Design review of a minibinder against a DUF1579 family protein

The target is a DUF1579 family protein from Endozoicomonas.

Target sequence, possibly a single domain: MLWQNVLRTFVGEFRVQSHIYRDNEKCTFPGVQTGALVNNGRGVMAQYIANSAEAEPVRMQGMLTYNSSKSRFECAWAGSNVEGIVYYHGQLENEKLVLSQATSDSDRRVMTTEFLDDDHFNVLLNPGMTFPDYQSVSEFSRL

Starting binder sequence: SLSPEEQKRIAKQLIQFRLAILIWQSFFMSKKQAKKAKKKLKKKMKKYVKKRGIDVDVDKLFR

The two are predicted to dock like this:
Amino acid sequence: MLWQNVLRTFVGEFRVQSHIYRDNEKCTFPGVQTGALVNNGRGVMAQYIANSAEAEPVRMQGMLTYNSSKSRFECAWAGSNVEGIVYYHGQLENEKLVLSQATSDSDRRVMTTEFLDDDHFNVLLNPGMTFPDYQSVSEFSRL
Amino acid sequence: SLSPEEQKRIAKQLIQFRLAILIWQSFFMSKKQAKKAKKKLKKKMKKYVKKRGIDVDVDKLFR
């Protein structure tokens, strides 16, 4: 699988349904993500907006790129209500994009993208130590 | 005009929804920032239920 095809999957506009699970309970919230190719197809710049019960939506901005010299994907995210930039990097593993947080912390987070078809993918987030009893799945559908 | 039971149900749903968004957003925070945000939201929700006299155990929801 070519890294260019992985990047192109994230291009476009997507409806996002994010599900948070705890103790057999589920909470779902909607969002929208857009992505555009940059740097002659070597990267994707993304914007994510999640609707919330608050008056202000949550806004996140990111970039996903492939680093040929290190043979890996690299991703950075920033946004409203968060300080600094968080970094993820990783590989395709069994046709899934597995991105691990670049941190020295013992609480390393992992985002796993499962590609269903050209217009649908899911992003799974592992539990972290701050919220250890929660599991998260975000379902993306191209508009 | 809402009954105490309806007020409790609505408050619990609101708190759970706010918490769910924070949990998702925490993947884009440092560990230290996520802990601070959790504590701040818990405090805000305690104030919300206290101000309205709603009988919700906020500490339990944030465990």

All structures and binding outcomes here are computational predictions, and none has been measured.

The first variant puts arginine in place of the binder's Ala20 and valine in place of its Ile23, both in the first helix, for a predicted loss. Arginine keeps alanine's contacts with target Ile20 and Cys27 and adds a salt bridge to Glu25, while valine adds target Pro127. Elsewhere, binder Arg18 loses its salt bridge to target Glu54, which may offset these additions.

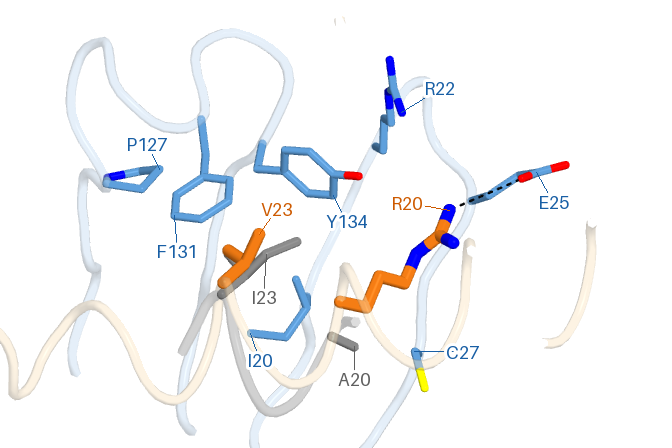
Arginine at 20 and valine at 23 near target Ile20, Glu25 and Pro127, with old side chains gray, new ones orange and target residues blue. Dashes in these pictures mark polar contacts in a single prediction; only those that persist from model to model count as bonds in the text.

Isoleucine in place of Ala20, with arginine in place of Leu61, is expected to hurt badly. No reliable bound arrangement emerges. A branched side chain may crowd target Ile20 and Cys27, but the third-helix replacement, where the backbone bonded to target Arg22, could also be responsible.

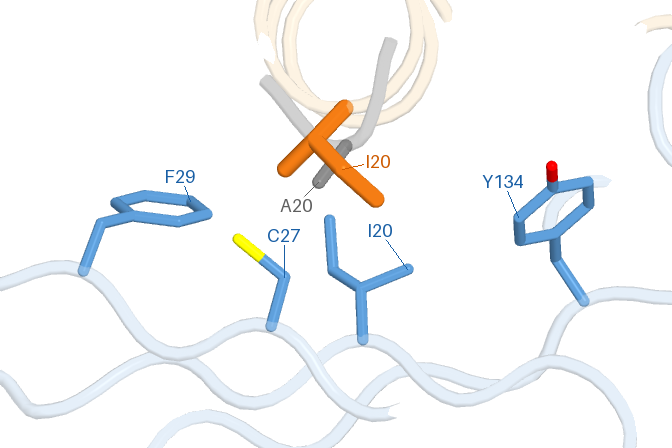
Isoleucine at 20 with target Ile20, Cys27 and Phe29.

Asparagine in place of Phe17 and glycine in place of Ala34 leave predicted binding essentially unchanged. The ring's packing on target Cys27, Phe29, Ser52 and Ala53 disappears, and glycine only grazes target Thr130. These contacts seem dispensable, but the starting sequence remains the working design.

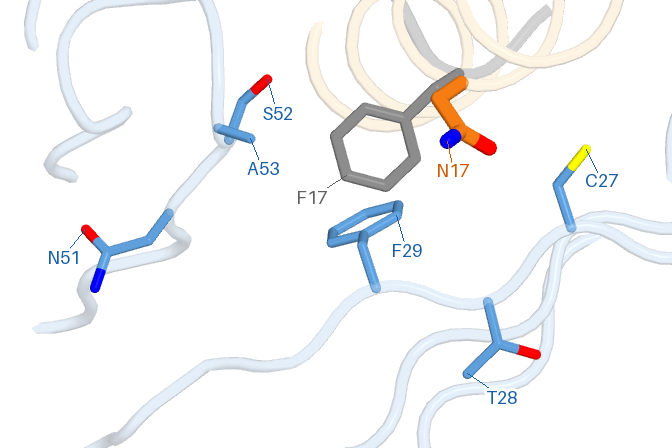
Asparagine at 17 with target Cys27, Phe29, Ser52 and Ala53.

Methionine in place of Ala20 and lysine in place of Ile21 are expected to reduce affinity. Methionine additionally reaches target Tyr134, while lysine trades target Phe29 and Ser52 for Val58. A charged side chain probably suits this largely nonpolar patch poorly.

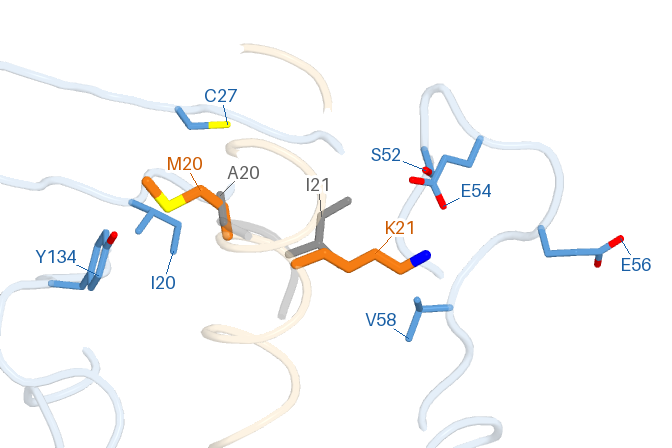
Lysine at 21 and methionine at 20 with target Ile20, Val58 and Tyr134.

With arginine in place of Gln16 and phenylalanine in place of Ile21, there is a predicted gain. Arginine lies against target Glu25, to which glutamine hydrogen-bonded. Phenylalanine retains target Phe29 and Ser52 and extends to Ala50 and Val58, suggesting that a flat ring covers this patch better. Either replacement may contribute, and both enter the working design.

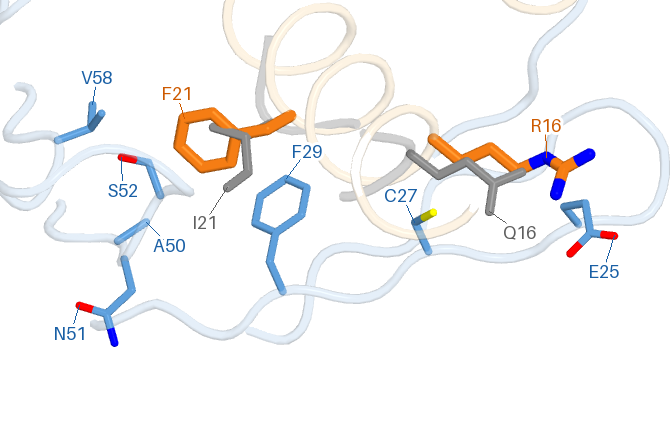
Phenylalanine at 21 and arginine at 16 with target Glu25, Phe29, Ala50 and Val58.

Lysine in place of Arg18, serine in place of Ala34, tyrosine in place of Leu61 and lysine in place of Arg63 bring a large predicted loss. The salt bridges from binder position 18 to target Glu54 and from 63 to target Asp23 both vanish, perhaps because lysine is shorter and offers fewer hydrogen bonds. Serine makes no lasting contact, and tyrosine preserves the backbone bond to target Arg22.

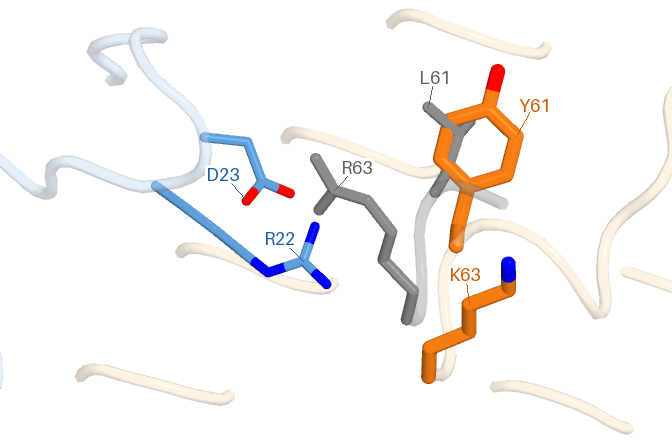
Lysine at 63 and tyrosine at 61 with target Arg22 and Asp23.

Methionine in place of Phe21, alongside lysine in place of Gln33, is expected to reduce affinity sharply. Lysine reproduces glutamine's contacts with target Glu83, whereas methionine keeps target Phe29 and Val58 but lets go of Ala50 and Ser52. Losing the ring's breadth is the likelier cause.

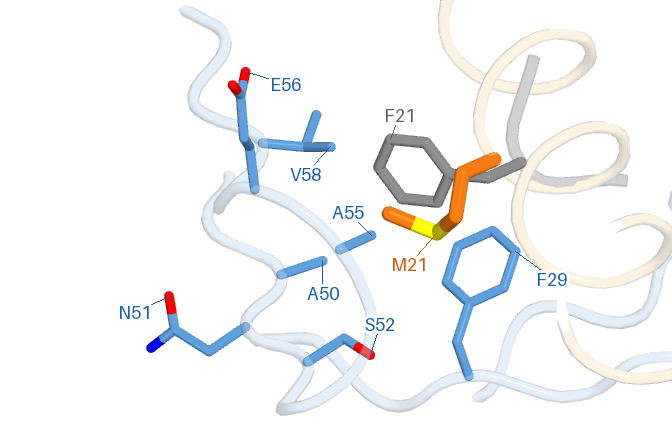
Methionine at 21 with target Phe29, Ala50, Ser52 and Val58.

Leucine in place of Trp24 and glutamate in place of Lys31 are expected to help. Leucine stays on target Phe29 and exchanges Tyr48 for Ser18, and binder Phe21 spreads onto target Asn51 and Ala55. The smaller side chain may let the helix settle. Glutamate, in the second helix, gains hydrogen bonds involving the backbone at target Asp105 and Asp107, despite sitting near their like charges. The two effects cannot be separated, and both replacements join the working design.

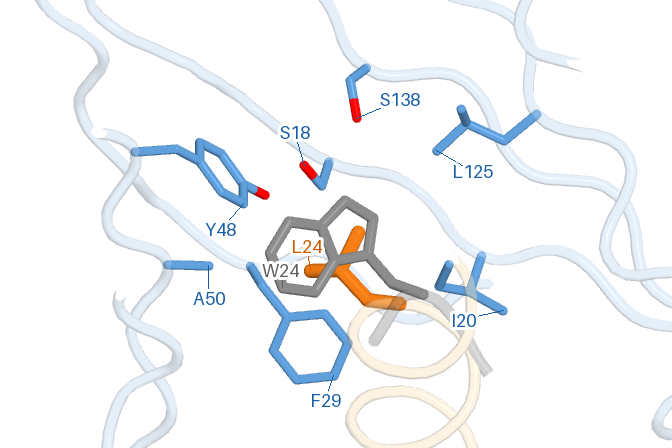
Leucine at 24 with target Ser18, Phe29 and Tyr48.

Combining leucine in place of Arg18 with methionine in place of Gln25 gives a predicted loss. Leucine abandons arginine's hydrogen bond to the backbone of target Glu54, and methionine holds target Val58 but not Val82. Neither adds a contact in return, which may explain the result.

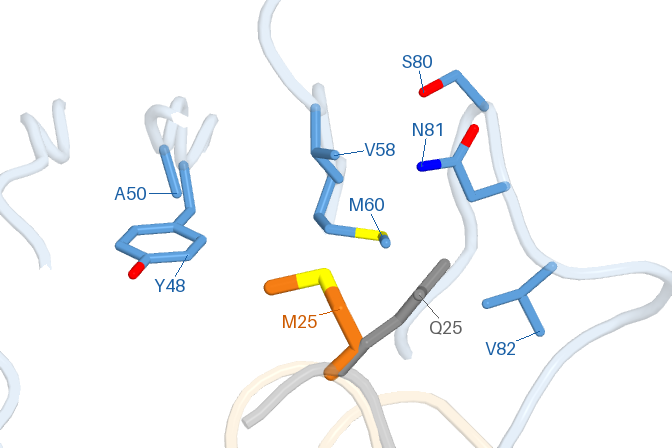
Methionine at 25 with target Val58 and Val82.

Isoleucine in place of Leu14, proline in place of Ala20, leucine in place of Phe27 and methionine in place of Phe28 are expected to hurt considerably. Isoleucine leaves target Glu54, and leucine shifts toward target Met60 and Met111. Methionine gives up the ring's packing on target Tyr48, Val58 and Trp77. Proline keeps alanine's contacts but lacks the backbone hydrogen a helix needs, so both packing and helix stability may suffer.

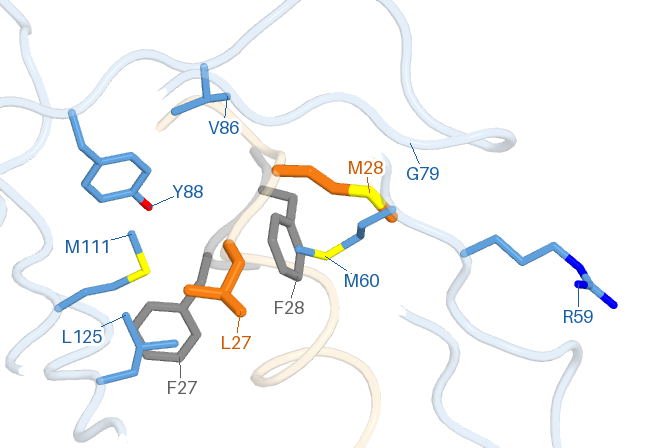
Leucine at 27 and methionine at 28 with target Met60, Tyr88, Met111 and Leu125.

Alanine in place of Leu14 and tyrosine in place of Leu19 make no appreciable predicted difference. Alanine mostly withdraws from target Glu54, while tyrosine adds target Tyr134 to leucine's contact with Phe131. The effects may be small or may cancel, and neither replacement is kept.

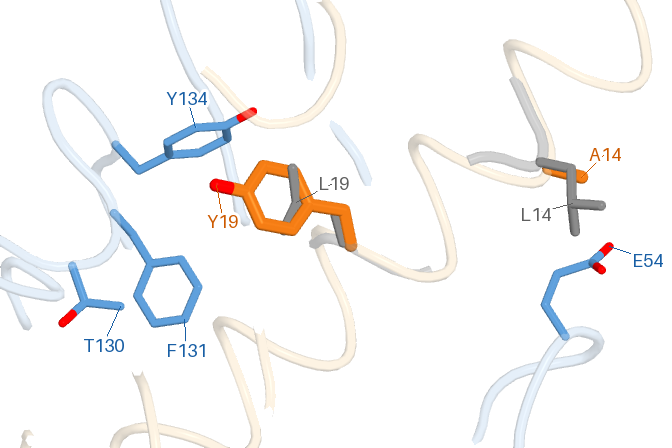
Tyrosine at 19 and alanine at 14 with target Glu54, Phe131 and Tyr134.

Methionine in place of both Arg16 and Gln25 is expected to reduce affinity. In the working design, Arg16 now forms a salt bridge with target Glu25, which methionine cannot supply; it leans on target Arg22 instead. Position 25 again loses target Val82, so either change could matter.

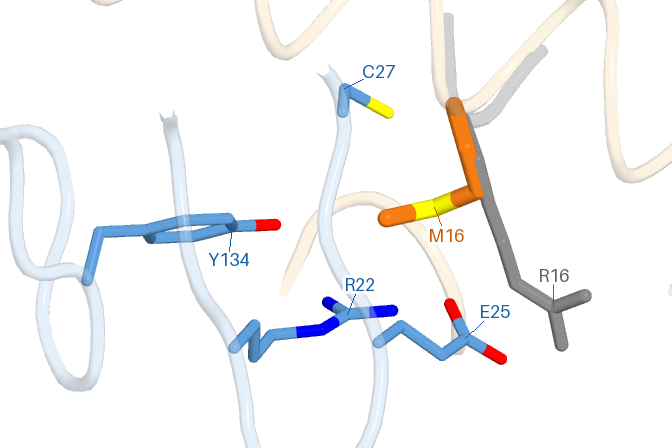
Methionine at 16 with target Arg22 and Glu25.

Histidine in place of Arg16 with methionine in place of Ala20 yields a predicted loss. Histidine touches target Glu25 without the salt bridge. Methionine adds packing on target Glu25 and Tyr134, evidently too little to compensate, and may itself be too bulky.

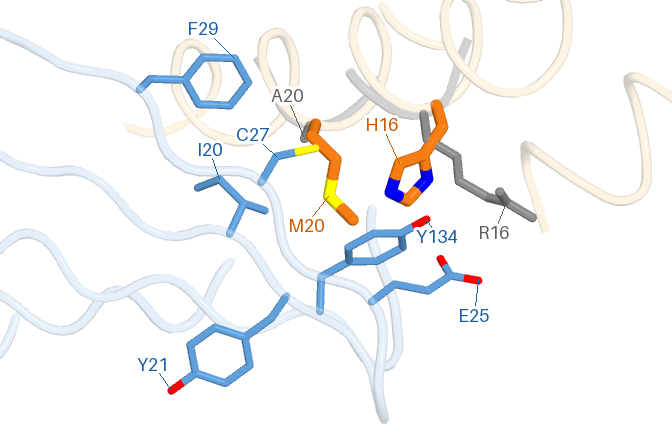
Methionine at 20 and histidine at 16 with target Ile20, Glu25 and Tyr134.

Tryptophan in place of Phe21 and glutamate in place of Phe28 produce a severe predicted loss. The complex cannot be modelled with confidence. Glutamate would bring a charge among target Tyr48, Val58, Met60 and Trp77, which is probably costly, and tryptophan may be oversized for its patch.

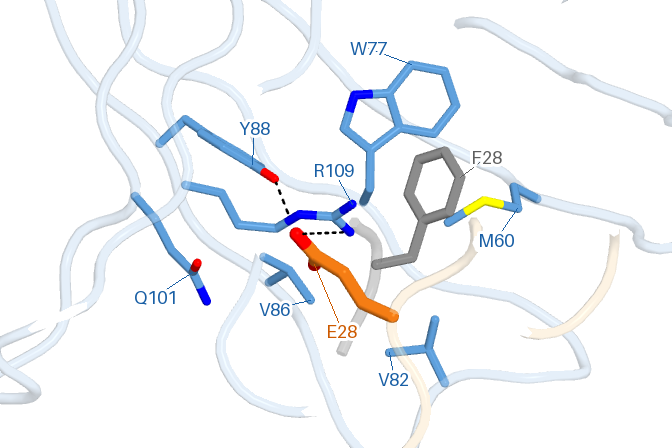
Glutamate at 28 with target Met60, Trp77 and Val82.

Phenylalanine in place of Leu14 and leucine in place of Phe21 are expected to hurt. Position 14 still rests on target Glu54, but leucine retains only target Phe29 and Ser52 from the ring's broad footprint. This again suggests that hydrophobicity alone is insufficient at 21.

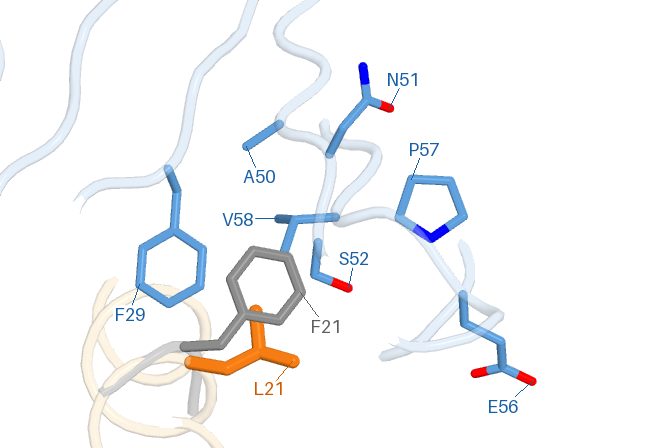
Leucine at 21 with target Phe29, Ala50, Ser52 and Val58.

Aspartate in place of Leu19, leucine in place of Phe21, and isoleucine in place of both Leu22 and Met29 are expected to reduce affinity greatly. The binder finds no dependable placement. Both original leucines lay on target Phe131, an unpromising neighbor for aspartate, and Met29 lay on target Val82, but no single cause can be identified.

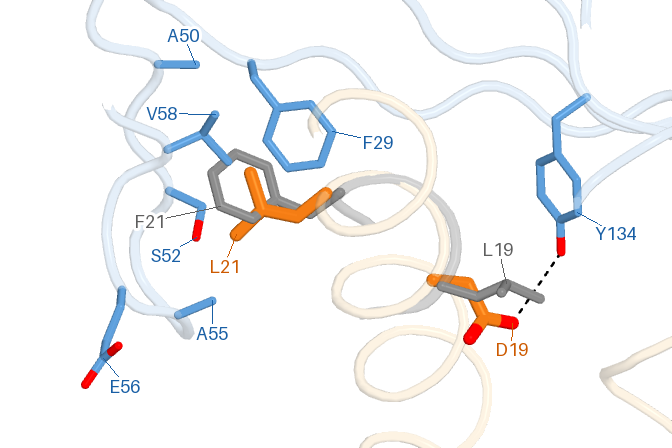
Leucine at 21 and aspartate at 19 with target Phe29, Val58 and Tyr134.

Glutamine in place of Ala20 and methionine in place of Leu24 lead to a large predicted loss. Glutamine meets the same target Ile20, Cys27 and Phe29 as alanine, while methionine loses target Ser18. A polar amide in nonpolar surroundings may be costly, though the modest contact changes do not explain the size of the drop.

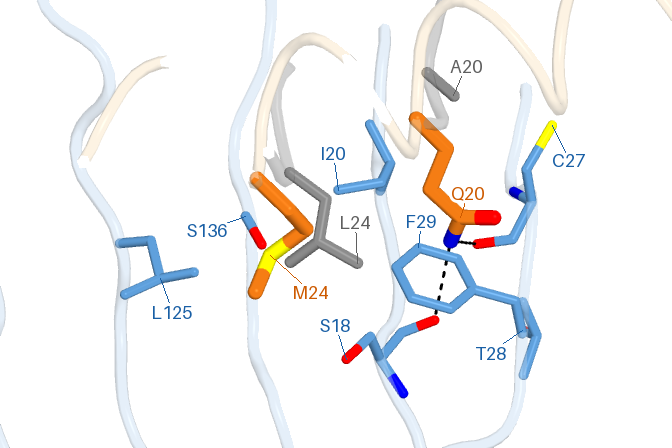
Glutamine at 20 and methionine at 24 with target Ser18, Ile20, Cys27 and Phe29.

Serine in place of Met29, with aspartate in place of Lys38, is expected to hurt severely. No trustworthy complex results. Met29, in the loop after the first helix, packed on target Val82 and made backbone bonds to Gln101 and Arg109. Lys38 bonded to the backbone of target Thr130 and lay on Phe131. The shorter side chains may weaken either anchor.

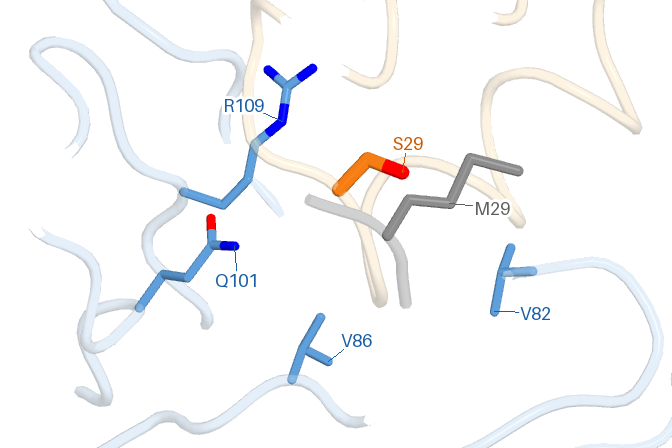
Serine at 29 with target Val82, Gln101 and Arg109.

Leucine in place of Arg18, valine in place of Ile23, methionine in place of Gln25 and glutamine in place of Phe27 are expected to enhance affinity. Leucine leaves target Glu54, methionine again drops target Val82, and valine preserves isoleucine's contacts. Glutamine packs less widely than phenylalanine but keeps target Leu125 and the backbone bond to Tyr88. Meanwhile, binder Glu31 gains a salt bridge to target Arg109 and hydrogen bonds to Thr130. Since the replacements at 18 and 25 fared worse as a pair, the benefit probably depends on 23, 27 or both, perhaps through a better fit with less bulk. All four are kept.

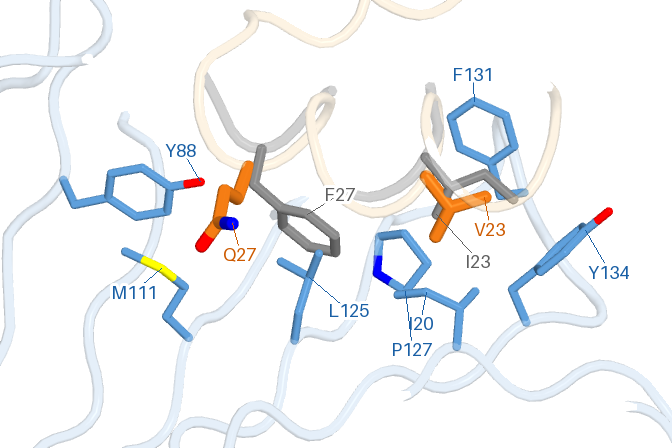
Glutamine at 27 and valine at 23 with target Ile20, Tyr88, Leu125 and Phe131.

This variant is the best overall, with a confidently modelled interface and a large predicted gain over the start.

Final binder sequence: SLSPEEQKRIAKQLIRFLLAFLVLMSQFMSEKQAKKAKKKLKKKMKKYVKKRGIDVDVDKLFR

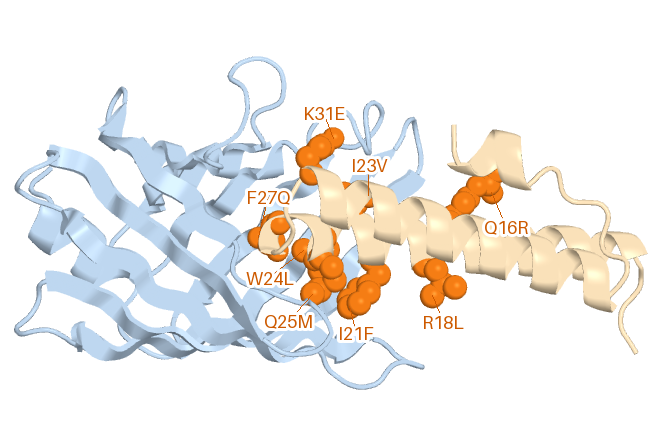
The final complex, with the target pale blue, the binder pale orange and side chains that differ from the start as orange spheres.

The predictions favor a largely nonpolar first helix against the target's strands, with the caution that no replacement was tested alone. They favor phenylalanine at binder position 21, over target Phe29 and Val58, and at 28, against target Tyr48, Met60 and Trp77. Alanine suits position 20, where every variant with a replacement fares worse. Leucine at 24, valine at 23 and glutamine at 27 suggest that more bulk is not always useful, while position 19 accepts leucine or tyrosine beside target Phe131.

Around this core, the favored design pairs binder Arg16 with target Glu25, binder Glu31 with target Arg109, and binder Arg63 with target Asp23 and Asp133, and it retains Met29 and Lys38. Positions 14, 17 and 34 appear more forgiving. The predictions argue against charges at 19, 21 and 28, proline within the helix, and enlarging a side chain merely to add contacts.